The surface covered by this nanobody was built from helices and two loops of an oxidative damage protection protein from Gemmatimonadota. The helices offered a mix of hydrophobic and polar side chains, and each loop carried a proline and a basic residue. All structures and binding outcomes described here were predicted in silico, not measured.

Target sequence: MEQSAEGRVSDSSTFDYRKSATVTPFECRRHPGEDRPALSAPPFKNDLGERIQRNICADCWKDWLTHQTVLMNHFGLDPRKKQSRDFLYEQLRAVLFDEGEVASVDTSQQGSIG

Starting nanobody: QVQLQESGGGLVQAGGSLRLSCAASGRTFSRYVMGWFRQAPGKEREFVAAVLPGGGITYYADSVKGRFTISRDNAKNTVFLQMNSLKPEDTAVYYCAGDKNPLHIDDEEEIEYWGKGTQVTVSS

Computed backbone of the complex, before any changes:
Amino acid sequence: MEQSAEGRVSDSSTFDYRKSATVTPFECRRHPGEDRPALSAPPFKNDLGERIQRNICADCWKDWLTHQTVLMNHFGLDPRKKQSRDFLYEQLRAVLFDEGEVASVDTSQQGSIG
Amino acid sequence: QVQLQESGGGLVQAGGSLRLSCAASGRTFSRYVMGWFRQAPGKEREFVAAVLPGGGITYYADSVKGRFTISRDNAKNTVFLQMNSLKPEDTAVYYCAGDKNPLHIDDEEEIEYWGKGTQVTVSS
């Protein structure tokens, strides 16, 4: 609802309630009720990136990037290859949004070849 | 003001070596994936090499693997590209790049920081 020029003149007797009534403060889906900083920009230029920005705090995103490096090392992933990127996107959705299965990794011994 | 500044380019004969440096300023890049791209005349910019945060995991384009070595010195906020056994096909402007997300490493539209580039010319 956004006729750009008319939204300010439409109601001279009251406040513009649309501005205050439709804004929901940021809340991280993984830390409900906690005051945590949002990401300042989407981490990807697509719908997933916007979804992450709206739902995942900066702290959880930092933790995800750390976990992504663990996955890349554990599974020998090359992010330039589509199959590796697809796997990492699946894991991102599974971990951050509970959509799909989280892969098993040994987080107690990173790089445990031996 | 964040800047990436390449140096070490120049003219070299085929079979020779060069070492490129990328000095970063205005922020610490120790948590960034850092990399090198190159662009030859009339061609699109292409990925050359990248090094993940922590410095132990590296990636190389097939055309340079075994000849080029990327490394980083986080204390100096600097990334290096050692180029050995240079060929005329390696002639290009070389760009340093940095981003927080390893998934962006070969997607130049997603990369947050770019250097100004340094020319490497390999004569036969």

Numbering runs sequentially along each chain and follows no antibody scheme. Every edit was made in the binder, and each design was built on and compared with the best so far, called the reference, beginning with the starting nanobody.

## Design 1

With p.Tyr59Asn, p.Asn101Leu and p.Asp106Phe, the nanobody ranked far worse. In the reference, CDR2 Tyr59 lay against target Met72, Asp78 and Pro79, while in CDR3, Asn101 hydrogen-bonded to target Gln68 and Asp106 rested on target Arg80. The variant could not be placed reliably, and no single edit could be blamed.

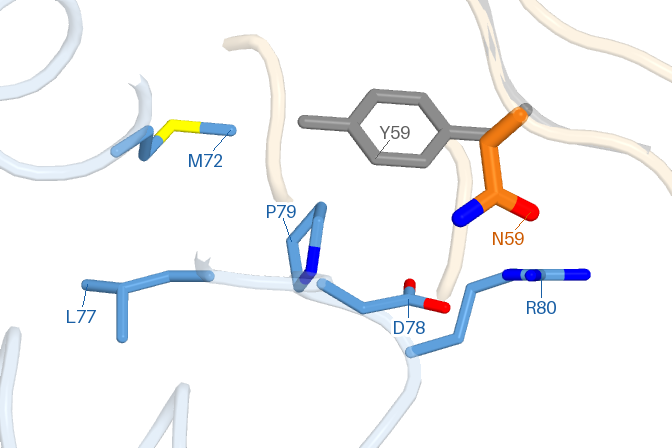
The p.Tyr59Asn edit overlaid on the reference pose, with the old side chain gray, the new one orange, and target Met72 and Leu77 to Arg80 blue. Dashes in these pictures mark polar contacts in a single prediction; the text follows the consensus of the predictions, so the two can differ.

## Design 2

The combination of p.Arg31Leu, p.Leu52Phe and p.Glu110Asp was predicted to bind more weakly. It altered a contact in each CDR: binder Arg31 with target Lys62, binder Leu52 with target Met72, and binder Glu110 with target Lys45. The shorter aspartate may have missed glutamate's hydrogen bond to the Lys45 backbone, but the pose was too uncertain to tell.

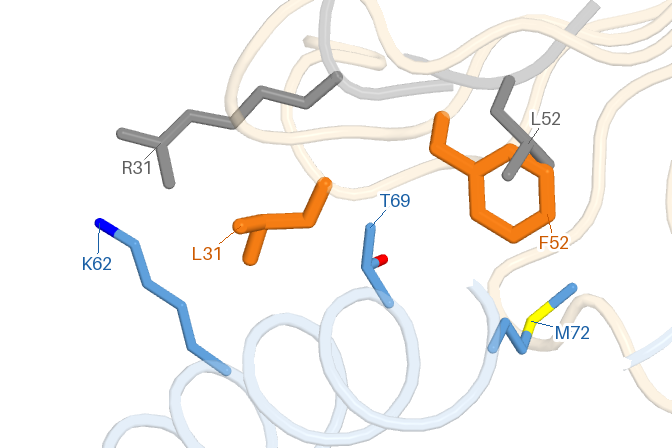
The p.Leu52Phe and p.Arg31Leu edits with target Lys62, Thr69 and Met72.

## Design 3

A design carrying p.Asn101Leu, p.Pro102Trp and p.Glu109Val, all in CDR3, underperformed in silico. Binder Pro102 had touched target Met72, and Glu109 had bonded through its backbone to target Lys45. No dependable pose emerged, although leucine cannot reproduce asparagine's side-chain hydrogen bond, and losing proline might have loosened the loop.

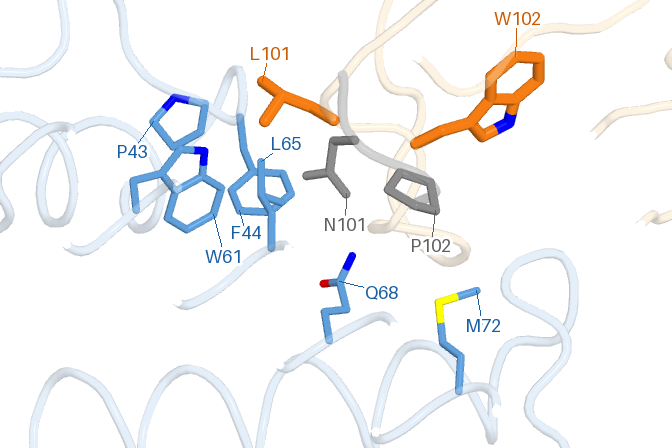
The p.Asn101Leu and p.Pro102Trp edits on the reference pose, near target Leu65, Gln68 and Met72.

## Design 4

On its own, p.Tyr59Gly ranked worse. Besides covering target Met72, Asp78 and Pro79, the tyrosine had hydrogen-bonded to the backbone of target Leu77. Glycine offered no side chain in exchange, which probably explained the loss, though the new geometry was unresolved.

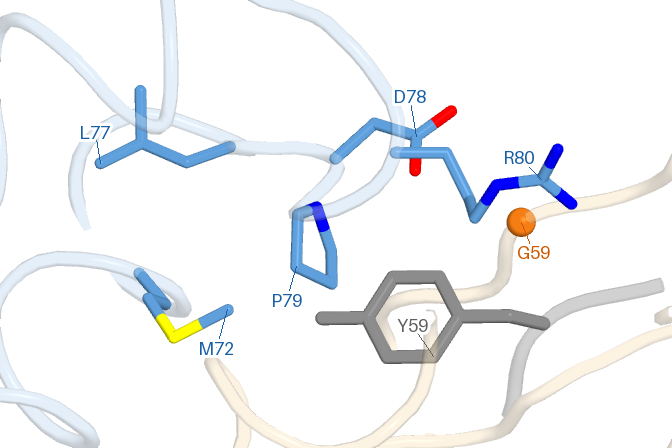
The p.Tyr59Gly edit beside target Met72, Leu77, Asp78 and Pro79.

## Design 5

Predicted binding was weaker after p.Leu103Ala, p.His104Arg and p.Ile105Trp. In CDR3, Leu103 had nestled among target Phe44, Gln68, Leu88 and Tyr89, with His104 against target Phe44 and Ile105 against target Pro79. Alanine would leave much of that largely hydrophobic site unfilled, but simultaneous edits and a doubtful pose left the cause open.

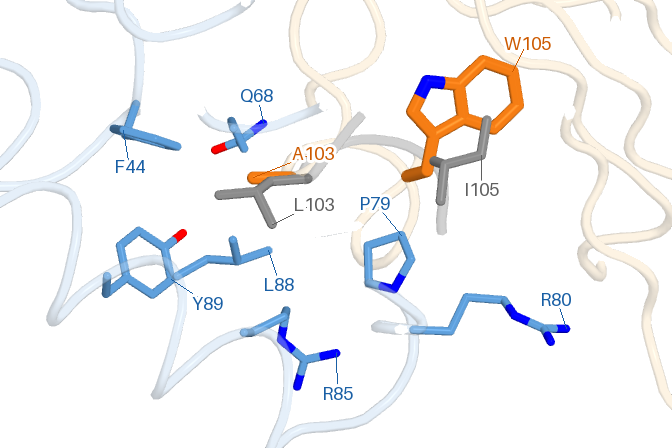
The p.Leu103Ala and p.Ile105Trp edits on the reference pose, with target Phe44, Pro79, Leu88 and Tyr89.

## Design 6

Together, p.Asn101Tyr, p.Asp106Ala and p.Glu110Asp underperformed in silico. The original CDR3 residues had met target Gln68, Arg80 and Lys45, respectively. A bulky ring at the first site or reduced reach at the others could have been responsible; the new contacts could not be established.

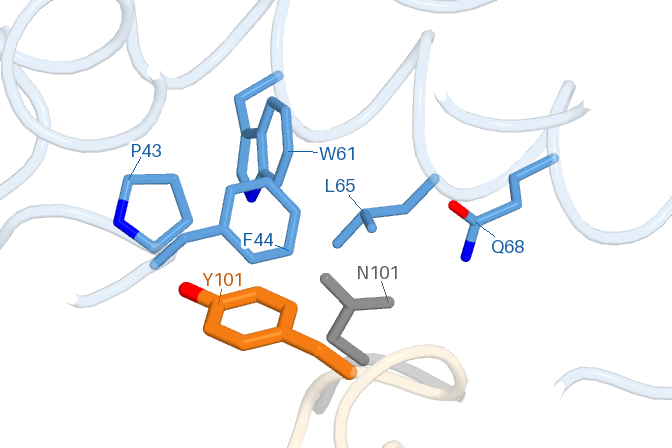
The p.Asn101Tyr edit among target Phe44, Trp61, Leu65 and Gln68.

## Design 7

The design with p.Ile57Gly, p.Asn101Gly and p.Asp106Gln was predicted to bind far worse. CDR2 Ile57 had only grazed target Asn73, whereas binder Asn101 and Asp106 had made firmer contacts. The glycines removed side chains and may have made both loops more flexible, though there was no trustworthy pose to check.

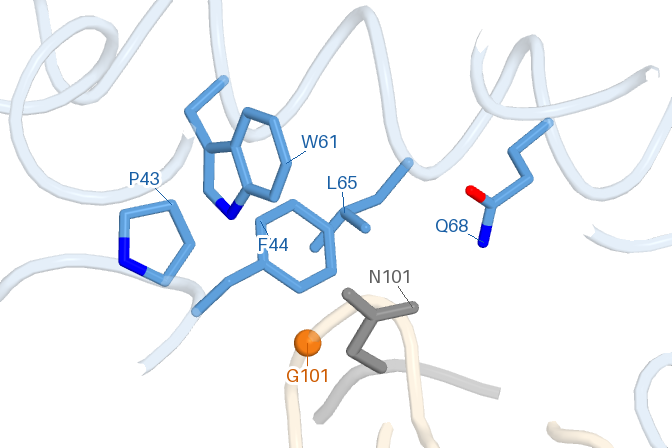
The p.Asn101Gly edit on the reference pose, facing target Leu65 and Gln68.

## Design 8

The single edit p.Leu52Ser ranked far worse. This CDR2 leucine had leaned on Met72 in a target helix. The variant found no convincing placement, but small, polar serine is a poor partner for methionine, so lost hydrophobic contact was the likely cause.

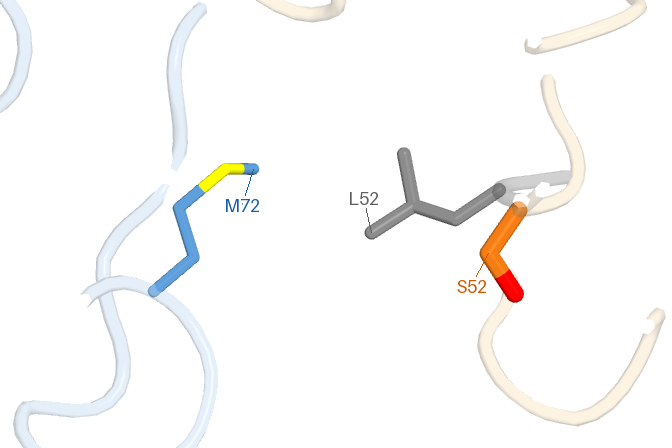
The p.Leu52Ser edit on the reference pose, next to target Met72.

## Design 9

With p.His104Tyr, the nanobody was predicted to bind more weakly. Binder His104 had both touched target Phe44 and hydrogen-bonded to the backbone of target Pro43. Tyrosine kept an aromatic ring but carried its polar group farther out, perhaps too far for that bond. Its actual position remained uncertain.

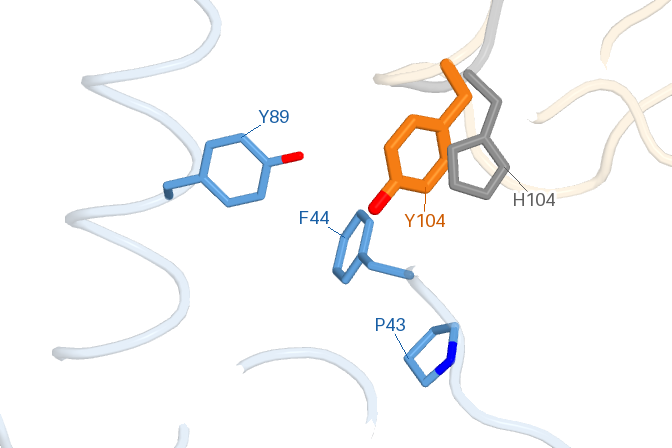
The p.His104Tyr edit on the reference pose, with target Pro43, Phe44 and Tyr89.

## Design 10

In CDR1, p.Arg31Val underperformed in silico. The arginine had sat close to target Lys62, so removing a like charge might have seemed helpful. However, the two residues had also packed together, and short, branched valine may have lost that contact. The modelled complex was too unreliable to settle this.

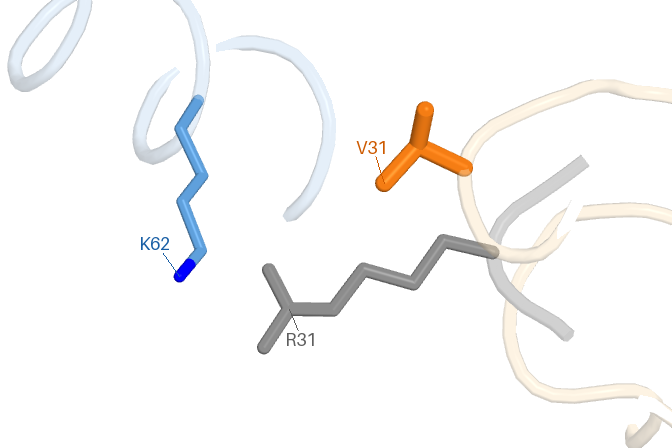
The p.Arg31Val edit beside target Lys62.

## Design 11

Tried alone, p.Asn101Arg ranked worse. The binder's compact amide had fitted against target Leu65 while hydrogen-bonding to target Gln68. A long, charged arginine plausibly suited that space less well, although no clear binding arrangement was obtained.

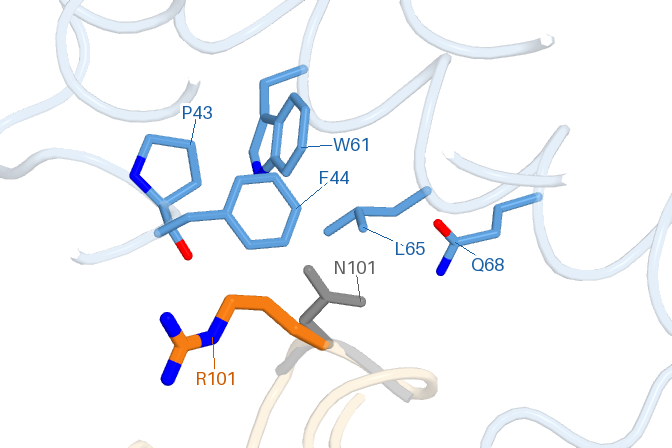
The p.Asn101Arg edit on the reference pose, near target Trp61, Leu65 and Gln68.

## Design 12

After p.Glu109Thr, the design ranked about the same, and the edit was not kept. Binder Thr109 made the same backbone hydrogen bond to target Lys45 as glutamate had. A contact made through the main chain presumably depended little on which of these side chains was attached.

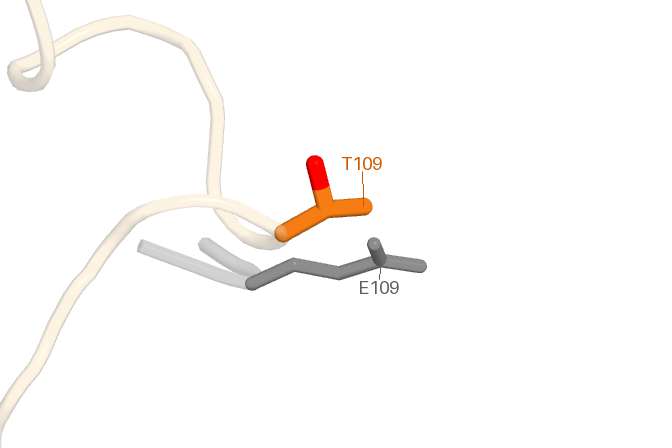
The p.Glu109Thr edit, with no target residue near enough to be drawn.

## Design 13

Combining p.Tyr59Trp, p.Asn101Lys and p.Leu103Phe gave far weaker predicted binding. Each enlarged a binder residue already in contact, near target Met72, Gln68 and Phe44, respectively. Crowding was a reasonable guess, but without a credible pose it could not be located.

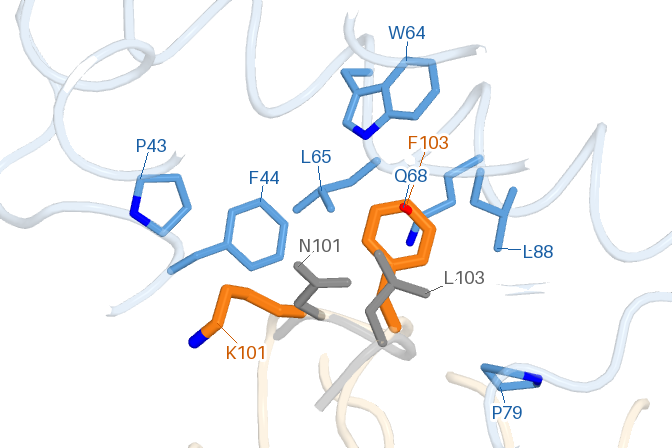
The p.Leu103Phe and p.Asn101Lys edits on the reference pose, among target Phe44, Leu65, Gln68 and Leu88.

## Design 14

The set p.Leu52Phe, p.Ile57Val and p.Glu110Arg ranked far worse. It changed the CDR2 residues facing target Met72 and Asn73, and reversed a CDR3 charge beside target Lys45. Repulsion from that lysine may have contributed, but the edit was not isolated and the pose was ambiguous.

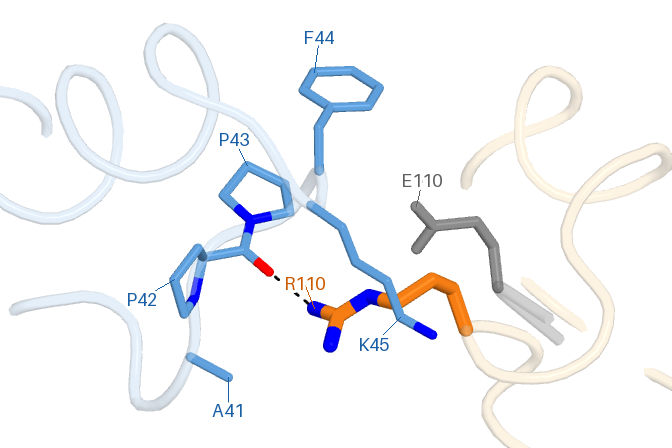
The p.Glu110Arg edit alongside target Ala41 to Lys45.

## Design 15

With p.Ile105Leu, the nanobody was predicted to bind far more tightly, and it became the reference. Binder Ile105 had rested on target Pro79; leucine only brushed Pro79 and Arg80, while neighbouring binder Asp106 gained contact with target Arg85. Moving the side-chain branch away from the backbone may have let CDR3 settle better, though these modest contact changes hardly explained so large a gain.

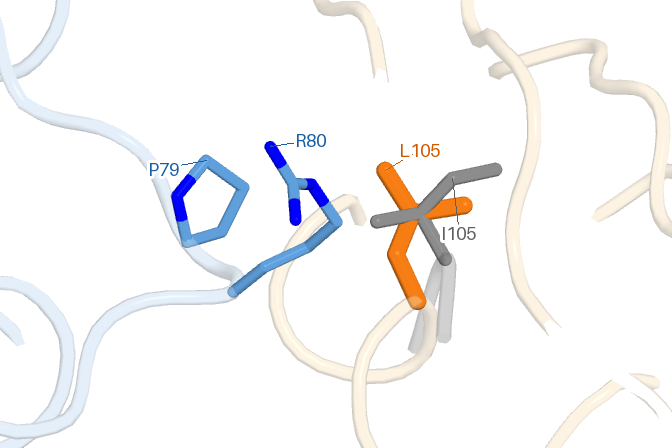
The p.Ile105Leu edit with target Pro79 and Arg80.

## Design 16

Added to the Leu105 reference, p.Leu52Gly, p.Ile57Ala and p.Asn101Trp underperformed badly in silico. They cut back the CDR2 side chains lying on target Met72 and Asn73, and put a large indole where an amide had bonded to target Gln68. The pose was indeterminate, but the loss agreed with the single edits at binder positions 52 and 101.

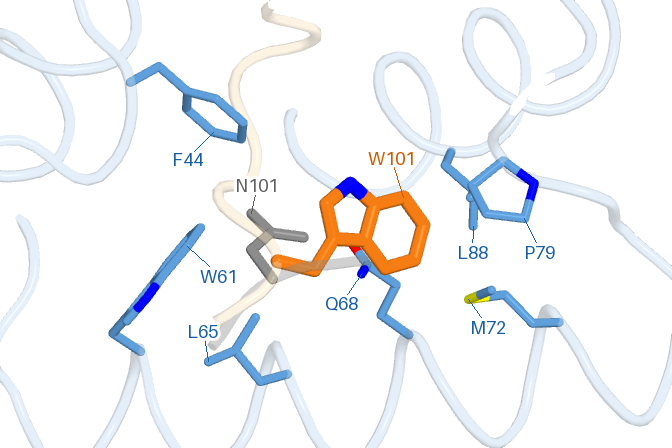
The p.Asn101Trp edit on the reference pose, with target Phe44, Trp61, Leu65 and Gln68.

## Design 17

The edit p.Pro102Val ranked far worse. Valine kept the proline's contacts with target Met72 and Pro79, and binder Asn101 even gained one with target Phe44, so the contacts did not explain the result. Proline's restricted backbone may have helped hold CDR3 in shape.

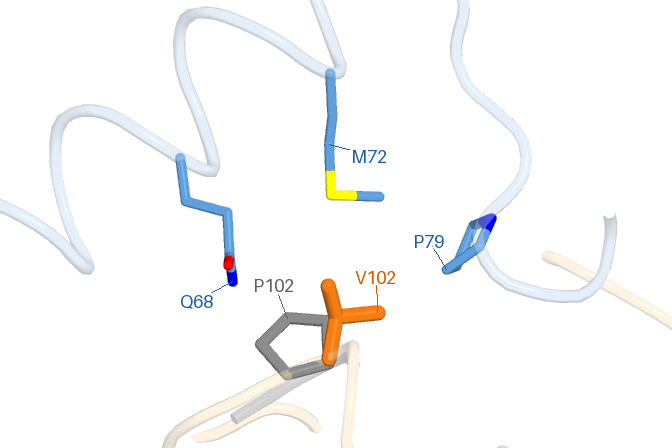
The p.Pro102Val edit near target Gln68, Met72 and Pro79.

## Design 18

The charge reversal p.Lys100Glu outperformed the reference in silico and was carried forward. The CDR3 lysine had scarcely reached target Leu65, whereas glutamate lay against it and hydrogen-bonded to target Trp61. A carboxylate can accept a bond from the indole NH, as lysine cannot, so this bond and the closer packing may both have helped.

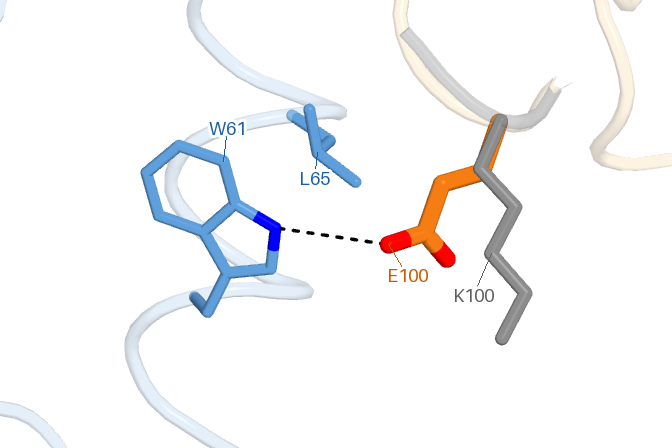
The p.Lys100Glu edit with target Trp61 and Leu65.

## Design 19

With p.Val33Leu, p.Ile57Asn and p.Tyr59Thr, the design was predicted to bind better and became the reference. CDR1 position 33 had no persistent target contact before or after, and binder Asn57 touched target Asn73 more lightly than isoleucine had. Binder Thr59 traded the tyrosine's contacts for a hydrogen bond to target Asp78, a natural partner for a hydroxyl, and packing against target Arg80. Elsewhere, binder Leu52 gained contact with target Pro79, while binder Glu100 lost its bond to target Trp61. No one edit could be credited.

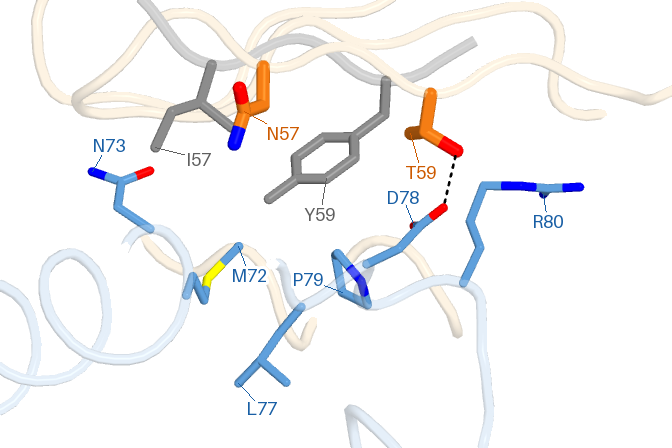
The p.Tyr59Thr and p.Ile57Asn edits with target Met72, Asn73, Asp78 and Arg80.

## The best design and the target's preferences

Design 19 was the best overall and ranked far better than the start, with a confidently predicted interface. It carried p.Val33Leu, p.Ile57Asn, p.Tyr59Thr, p.Lys100Glu and p.Ile105Leu.

Final nanobody: QVQLQESGGGLVQAGGSLRLSCAASGRTFSRYLMGWFRQAPGKEREFVAAVLPGGGNTTYADSVKGRFTISRDNAKNTVFLQMNSLKPEDTAVYYCAGDENPLHLDDEEEIEYWGKGTQVTVSS

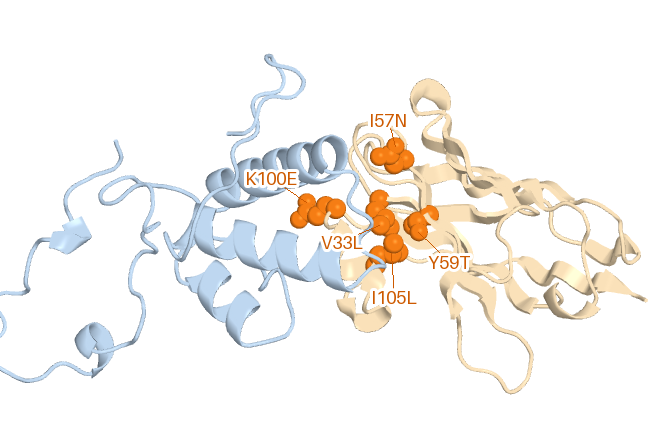
The whole final complex, with the target pale blue, the binder pale orange and side chains that differ from the start as orange spheres.

The predictions favored a hydrophobic centre of medium-sized binder side chains: Leu103 among target Phe44, Leu88 and Tyr89, Leu52 and rigid Pro102 on target Met72, and leucine rather than isoleucine at 105, beside target Arg80. Framework Phe47, never edited, also lay against that arginine.

Around this centre they favored polar groups of suitable reach, notably binder Asn101 for target Gln68 and binder His104 for the target Pro43 backbone, with glutamate preferred to lysine at 100, by target Leu65. The final model also paired binder Thr59 with target Asp78, binder Glu110 with the target Lys45 backbone, and binder Asp106 with target Arg85 in a salt bridge, though these choices were never tested singly.

The predictions argued against serine at binder position 52, valine at 31 or 102, arginine at 101 and tyrosine at 104; indeed, every design that replaced Asn101 ranked lower. Position 109, bonding through its backbone, tolerated threonine. Position 59 fared poorly as glycine, yet could give up its ring in a design where a smaller side chain made contacts of its own.